# Fitting an antibody Fv to a Jeotgalicoccus DUF2922 protein

The binder, an antibody Fv, covers a patch of strands and adjoining loops on a DUF2922 domain-containing protein from Jeotgalicoccus. A run of polar and charged side chains lies there beside a small hydrophobic surface. All structures and binding effects here are computed predictions, with no experimental measurement behind them.

Target sequence: MEEKLVMVFITNQEKRYTLTINNPKEGLTAAEVEAEAARLIAENVLRPSQGIPVSLYSAKIVNTSTEVLK

Starting heavy and light chains: VH: EVQLVESGGGVVQPGRSLRLSCAASGFTFSDHFMHWVRQAPGKGPEWVAVIYTDPTTTHSADSVKGRFTISRDNSFNTLYLQMNSLGPEDTAVYYCARFQIFERGDDSVATFEFWGQGTLVTVSS VL: QSVLTQPPSVSGAPGQRVTISCTGSSSNIGAGSDVHWYQQLPGRAPKLLIFDNNERLSGVPDRFSGSKSGTSASLAITGLQTEDEAYYYCQSYDKSLNTFVFGGGTKVTVL

This is the structural model for those sequences.
Amino acid sequence: MEEKLVMVFITNQEKRYTLTINNPKEGLTAAEVEAEAARLIAENVLRPSQGIPVSLYSAKIVNTSTEVLK
Amino acid sequence: EVQLVESGGGVVQPGRSLRLSCAASGFTFSDHFMHWVRQAPGKGPEWVAVIYTDPTTTHSADSVKGRFTISRDNSFNTLYLQMNSLGPEDTAVYYCARFQIFERGDDSVATFEFWGQGTLVTVSS
Amino acid sequence: QSVLTQPPSVSGAPGQRVTISCTGSSSNIGAGSDVHWYQQLPGRAPKLLIFDNNERLSGVPDRFSGSKSGTSASLAITGLQTEDEAYYYCQSYDKSLNTFVFGGGTKVTVL
Repeated sequence: MEEKLVMVFITNQEKRYTLTINNPKEGLTAAEVEAEAARLIAENVLRPSQGIPVSLYSAKIVNTSTEVLK
Repeated sequence: EVQLVESGGGVVQPGRSLRLSCAASGFTFSDHFMHWVRQAPGKGPEWVAVIYTDPTTTHSADSVKGRFTISRDNSFNTLYLQMNSLGPEDTAVYYCARFQIFERGDDSVATFEFWGQGTLVTVSS
Repeated sequence: QSVLTQPPSVSGAPGQRVTISCTGSSSNIGAGSDVHWYQQLPGRAPKLLIFDNNERLSGVPDRFSGSKSGTSASLAITGLQTEDEAYYYCQSYDKSLNTFVFGGGTKVTVL
């Protein structure tokens, strides 16, 4: 199965910015995701067109499976 | 339903301090950045400060930096502005404000949709 | 003094069209920052009218429209009505100052 970590940040312009990480660490906890988000914010290297990410708004794991029927 | 009610304005002498409050209701206060915006008589609005959902993270305009401190109490749904070393240039109506985020497919737009009624601060000798 | 420049006043008779300019710079509107418009009645807080350059907030009449080009933006009011008499402000984000910036306001007078 394919897993993605989808993190939505709020920027300094108060816009939403989505960062997707493919195949995240197995067994990832909310605390670990929050720590990773805090690290990304502190490194201050992300420059999306929406502005500088400054807060984690939400995070989720999205699982995708494909069943071949023919 | 979103309601923002400012209080604490008044007439003060130059060099004095004043603390403004903003009571918030109709939304989950702790989930939102909160702003102060002021408007001097006959002039356009001027952004003053923002506090993030993490209450230790704030930013303020250069014109007030070092003199004004924005803070929040998420337990009482209240936003504050501590104003020190007030001068005549600080005379204005002070608004508590909150953004609305408008979703646009993969993109978003955000701006000041919610404003309180304002509280007047007059710095006068 | 305001980062965004607006004419101090415009006027029109009922039923006419008026336009309000909002002139910015390469660090705000010219950098692609969105423009929003507010209406302010005397003694009241600003009220969001147009967001994202040209999107009307729900309940705003079709006679209000916005546009953006280059470093400037414009608000147009067609079919001017007496209740449109108010102050109008543009607002954007300045990427050099890292701050939200407003125009000085335009008084619309209905003759």

Numbering is sequential along each chain, not by an antibody scheme. At the start, heavy H35 hydrogen-bonds to target E14, with heavy F33, F99 and A110 packed around that glutamate. Heavy F33, Y52 and T53 together cover target I10, V54 and S55. CDR-H3 holds target R16, while the light chain meets target N12, Q13 and K15.

## Trial 1: heavy I101->M / light D34->E

For binding to the target, heavy I101->M / light D34->E is predicted to be beneficial. In CDR-H3, methionine lies against target R16 as isoleucine did, and in CDR-L1 the longer acid keeps the salt bridge to target K15. Heavy E103 stops packing against target R16, and heavy R104 comes near the like charge of target K15. Greater flexibility may ease the fit, but the contacts do not explain the gain. This variant becomes the working design.

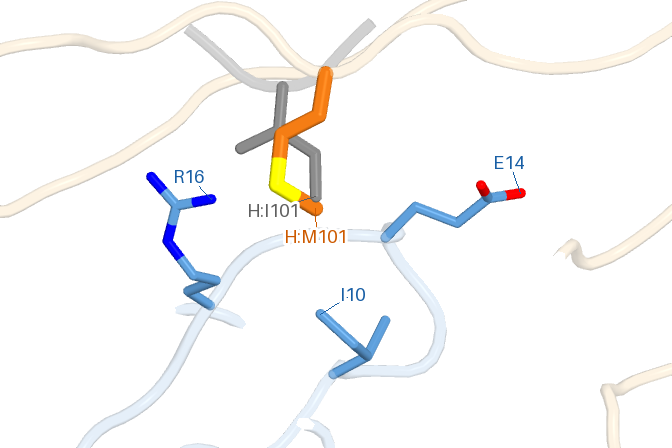
Heavy I101->M is shown with the old side chain in gray, the new one in orange, and target I10, E14 and R16 in blue. Each close-up shows one of several predicted models, with close polar atoms joined by dashes; a bond that most other predictions lack is treated as absent in the text.

## Trial 2: heavy F99->Y / heavy M101->E

As for heavy F99->Y / heavy M101->E, the binder is expected to end up binding far worse. These CDR-H3 residues rest against target E14 and R16, respectively, and the variant cannot be placed reliably. A glutamate near an arginine looks attractive, but any benefit may be outweighed by lost packing or by a hydroxyl crowding target E14. Neither edit is kept.

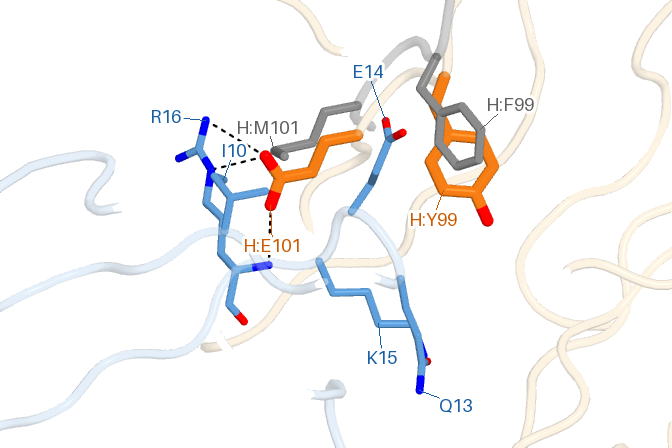
Heavy F99->Y / heavy M101->E is shown with target I10, Q13, E14, K15 and R16.

## Trial 3: heavy F99->H / heavy S108->P

In the mutant heavy F99->H / heavy S108->P, predicted target binding is greatly diminished. No dependable binding arrangement emerges. Histidine puts a smaller, more polar ring where phenylalanine meets target E14. Further along CDR-H3, serine hydrogen-bonds to the backbone of target R16, and proline, with neither a hydroxyl nor a backbone NH, may disrupt that link. The working design stands.

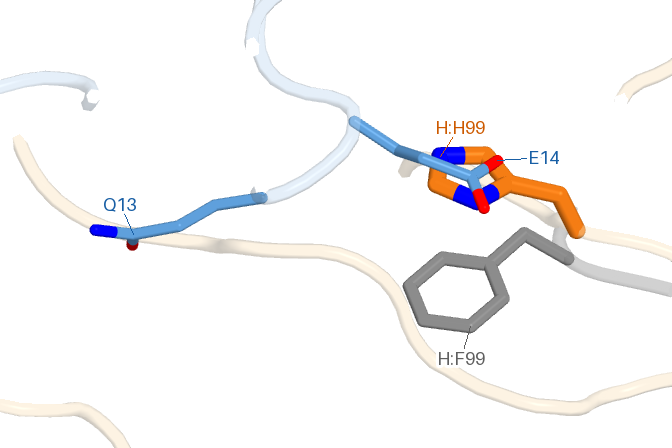
Heavy F99->H is shown with target Q13 and E14, the variant laid onto the earlier design's pose.

## Trial 4: heavy H35->D / heavy F99->Y / heavy A110->G

The computed outcome of heavy H35->D / heavy F99->Y / heavy A110->G is a strongly destabilized complex. All three original residues touch target E14, and the variant's position on the target is uncertain. Aspartate replaces the glutamate's CDR-H1 hydrogen-bond partner with a like charge, while glycine removes a packing methyl group. Repulsion and a looser fit are both plausible, and the edits are dropped.

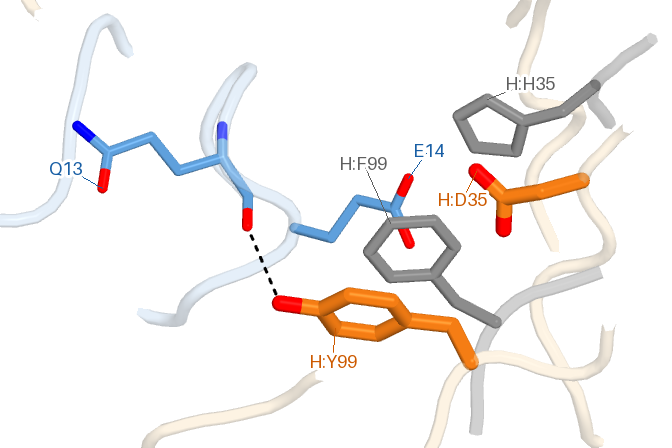
Heavy H35->D / heavy F99->Y is shown beside target Q13 and E14.

## Trial 5: light Y93->M / light F100->L

For modelled binding, light Y93->M / light F100->L is very harmful. In the working design, both CDR-L3 rings lie against target Q13. Methionine keeps that contact, but leucine finds no lasting partner, and heavy F33 loses its packing with target S55. Removing both rings may leave this side of the interface poorly supported. Neither edit carries forward.

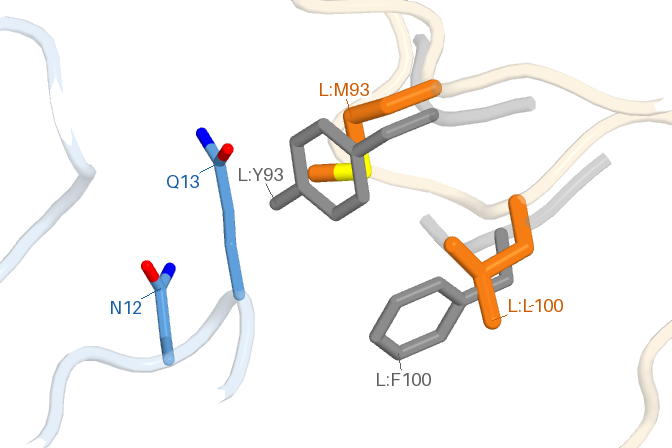
Light Y93->M / light F100->L is shown with target N12 and Q13.

## Trial 6: heavy F99->Y / light K95->L

With heavy F99->Y / light K95->L, the binder ends up with far worse predicted binding. Light K95 in CDR-L3 only grazes target Q13 and S49, whereas heavy F99 sits against target E14. As in the earlier variants with this tyrosine, no reliable pose is found. Suspicion therefore falls on the added hydroxyl, although it is not tested alone. The working design is unchanged.

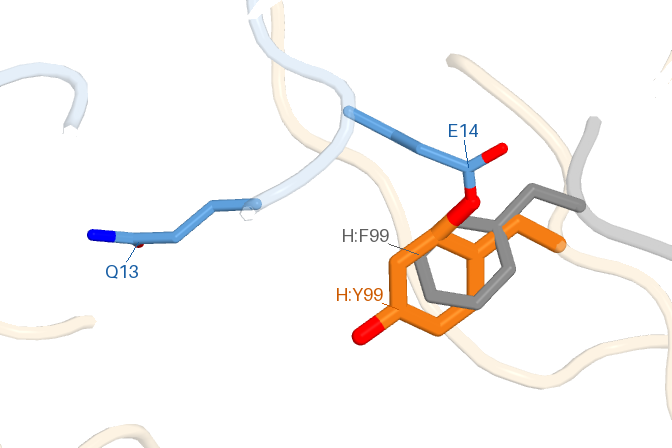
Heavy F99->Y is shown next to target Q13 and E14.

## Trial 7: heavy F99->M / light E34->K

The mutant heavy F99->M / light E34->K shows sharply diminished binding in the prediction. Methionine still touches target E14, but the charge reversal in CDR-L1 removes the salt bridge to target K15 and supplies no stable replacement. Heavy R104 is no longer close to that lysine, yet this is not enough to compensate. The lost ion pair is a likely contributor, and both edits are discarded.

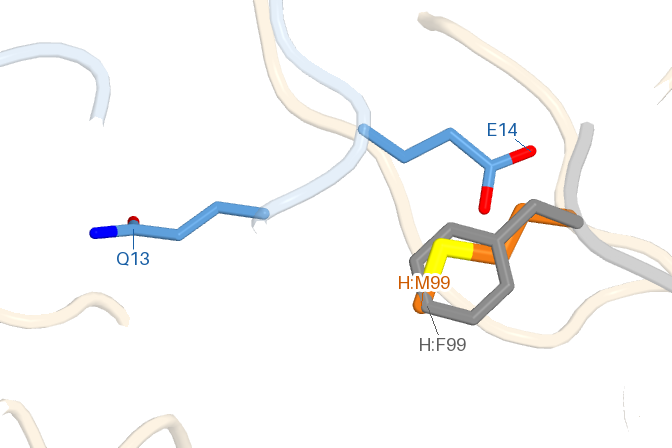
Heavy F99->M is shown with target Q13 and E14.

## Trial 8: heavy F33->Y / light Y93->S

Heavy F33->Y / light Y93->S is predicted to destabilize the complex severely. Heavy F33 in CDR-H1 spans target I10, E14, V54 and S55, and light Y93 supports target Q13. The variant has no trustworthy placement, so the cause is open: a hydroxyl may suit the partly hydrophobic patch poorly, or serine may be too small to replace a ring. Neither is adopted.

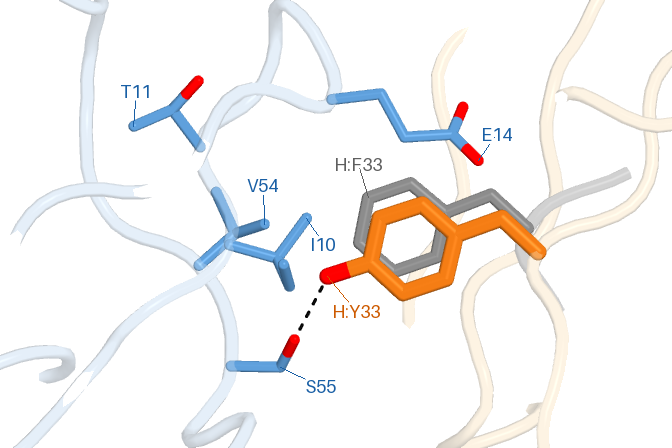
Heavy F33->Y is shown among target I10, T11, E14, V54 and S55.

## Trial 9: light Y93->F / light F100->P

For binding to the target, light Y93->F / light F100->P is computed to be beneficial. Light F93 packs against both target N12 and Q13, where the working design's tyrosine engages only Q13. Proline gives up the contact that light F100 makes with target Q13. Broader packing by the ring, or a CDR-L3 shape favored by proline, may outweigh that loss. Both edits enter the working design.

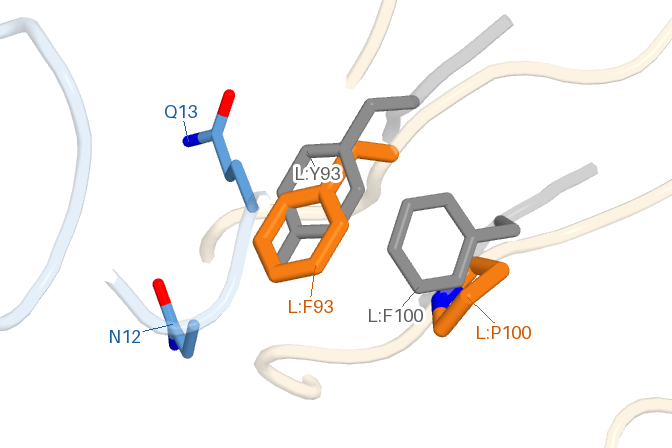
Light Y93->F / light F100->P is shown beside target N12 and Q13.

## Trial 10: heavy Y52->W / heavy D107->M / light F93->W

As for heavy Y52->W / heavy D107->M / light F93->W, the binder is predicted to bind worse. The tryptophans preserve the old contacts, with target V54 in CDR-H2's case and target N12 and Q13 in CDR-L3's. Heavy M107 reaches target Q50, where aspartate only brushed target R16. However, heavy F33 and T53 both lose hold of target S55, perhaps because the larger rings displace them. Heavy R104 also leaves the vicinity of target K15. The edits are set aside.

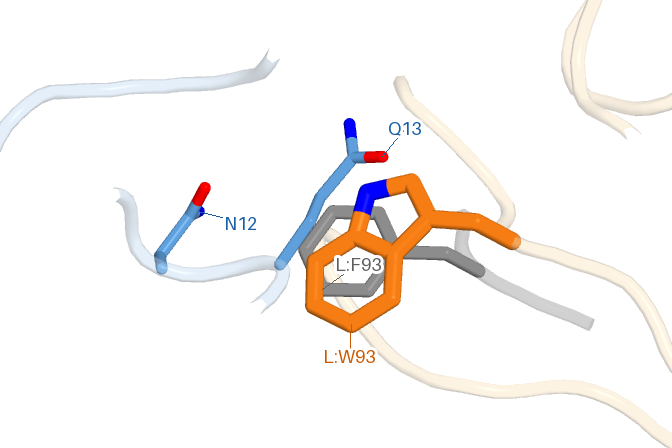
Light F93->W is shown with target N12 and Q13.

## Trial 11: heavy A110->K / light K95->N

In the mutant heavy A110->K / light K95->N, computed binding is greatly diminished. Light K95 is peripheral, while heavy A110 in CDR-H3 sits directly against target E14. Lysine could complement that acid but may be too long for the space. Without a credible pose this remains an inference, and the working design stays as it is.

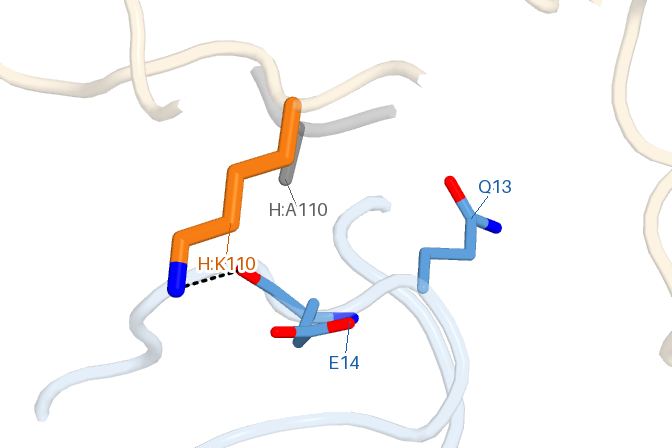
Heavy A110->K is shown near target Q13 and E14.

## Trial 12: heavy F99->I / heavy A110->P

The modelled outcome of heavy F99->I / heavy A110->P is a much less stable complex. Both positions still touch target E14, proline also reaches target K15, and heavy R104 no longer sits near that lysine. These contacts do not account for the loss. A branched side chain may replace the flat ring poorly, or proline may strain CDR-H3. Neither edit is retained.

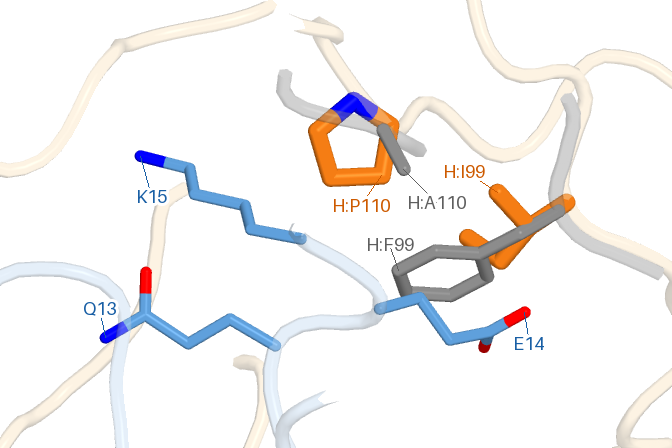
Heavy F99->I / heavy A110->P is shown with target Q13, E14 and K15.

## Trial 13: heavy S108->T / heavy A110->S / light N98->Q

For predicted binding, heavy S108->T / heavy A110->S / light N98->Q is beneficial. Threonine keeps the hydrogen bond to the backbone of target R16 and adds packing against that residue. Serine stays against target E14 and gains a hydrogen bond to its backbone. In CDR-L3, where asparagine scarcely reached target N12 and I52, the longer glutamine hydrogen-bonds to the first and leans on the second. Light F93 loses its contact with target N12. Each small extension adds an interaction, so any of them may contribute, and all three join the working design.

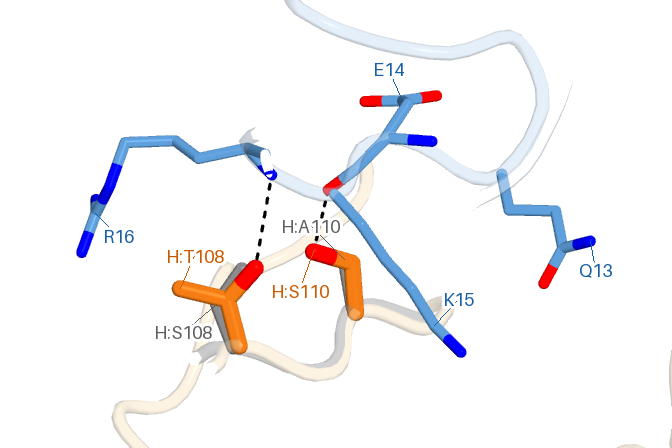
Heavy S108->T / heavy A110->S is shown with target Q13, E14, K15 and R16.

## Trial 14: heavy H35->K / heavy R104->K

With heavy H35->K / heavy R104->K, the binder is expected to bind far worse. Heavy K35 turns the hydrogen bond with target E14 into a salt bridge, and heavy K104 has no persistent contact, unlike the arginine near target K15. But the pose shifts. Heavy F33 loses target E14 and V54, and heavy M101 trades target K15 for I10. Heavy Y52 gains packing with target S55, and heavy T108 a hydrogen bond to target R16. The new interactions apparently cannot repay the disturbed fit, and the edits are dropped.

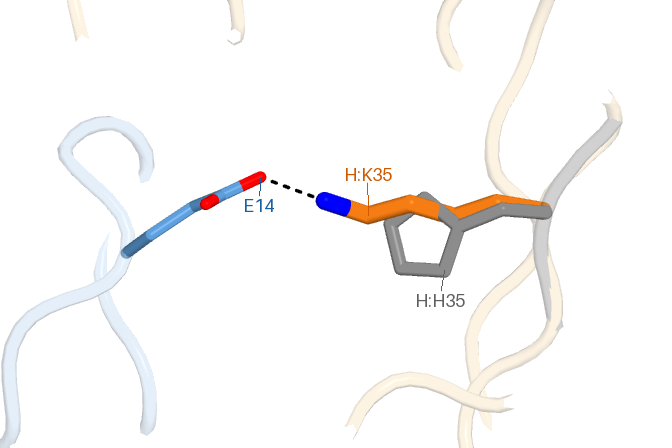
Heavy H35->K is shown with target E14, the old binder laid onto the new pose.

## Trial 15: heavy R104->P / light F93->N

The mutant heavy R104->P / light F93->N has diminished binding in the model. Proline removes the CDR-H3 positive charge near target K15, and asparagine still meets target Q13. Heavy F33 and T53, however, both lose contact with target S55, which may cost more than any relief of repulsion returns. The working design remains in place.

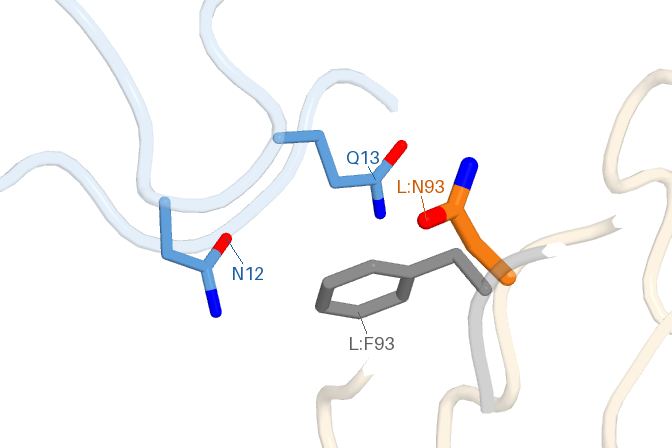
Light F93->N is shown beside target N12 and Q13.

## Trial 16: heavy T53->A / light F93->L

Heavy T53->A / light F93->L is computed to destabilize the complex. Alanine lacks threonine's hydroxyl, and the CDR-H2 hydrogen bond to target S55 disappears. Leucine maintains contact with target Q13, but heavy F33 parts from target S55 and light Q98 from target I52, suggesting a looser fit on both chains. Neither edit is kept.

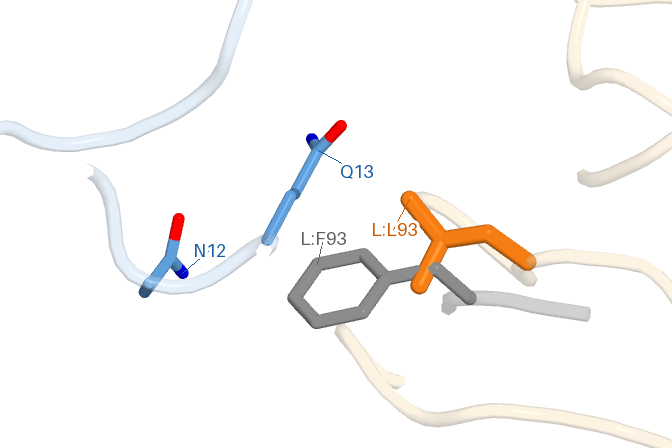
Light F93->L is shown with target N12 and Q13.

## The resulting design

The best design is the one from trial 13, predicted to bind far better than the start and with a confidently modelled interface. It carries heavy I101->M / S108->T / A110->S and light D34->E / Y93->F / N98->Q / F100->P.

Final heavy and light chains: VH: EVQLVESGGGVVQPGRSLRLSCAASGFTFSDHFMHWVRQAPGKGPEWVAVIYTDPTTTHSADSVKGRFTISRDNSFNTLYLQMNSLGPEDTAVYYCARFQMFERGDDTVSTFEFWGQGTLVTVSS VL: QSVLTQPPSVSGAPGQRVTISCTGSSSNIGAGSEVHWYQQLPGRAPKLLIFDNNERLSGVPDRFSGSKSGTSASLAITGLQTEDEAYYYCQSFDKSLQTPVFGGGTKVTVL

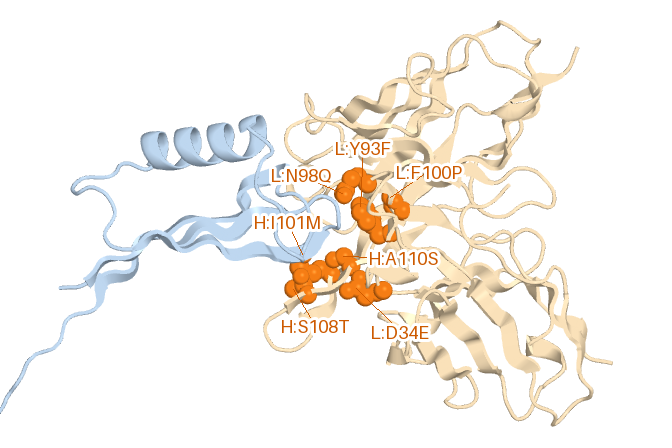
The whole final complex is shown with the target in pale blue, the binder in pale orange, and side chains that differ from the start as orange spheres.

## What this target wants from a binder

Because every trial combines edits, preferences at single positions are inferred. The predictions favor a close fit around target E14: phenylalanine at heavy 33 and 99, histidine at heavy 35, and a small residue at heavy 110, where serine can hydrogen-bond to the target backbone.

For target K15 and R16, they favor acids at light 34 and heavy 103, flexible hydrophobic packing from heavy M101, and a backbone hydrogen bond from heavy T108. Light F93 and Q98 suit target Q13, N12 and I52, while heavy Y52 and T53 hold target V54 and S55. The ring at light 100 can give way to proline when light 93 is phenylalanine.

The predictions disfavor combinations that replace heavy F99, put a charged residue at heavy 35 or 110, introduce proline into CDR-H3, reverse the charge at light 34, or lose contact with target S55. They mostly reward modest changes that preserve the pose and extend existing contacts.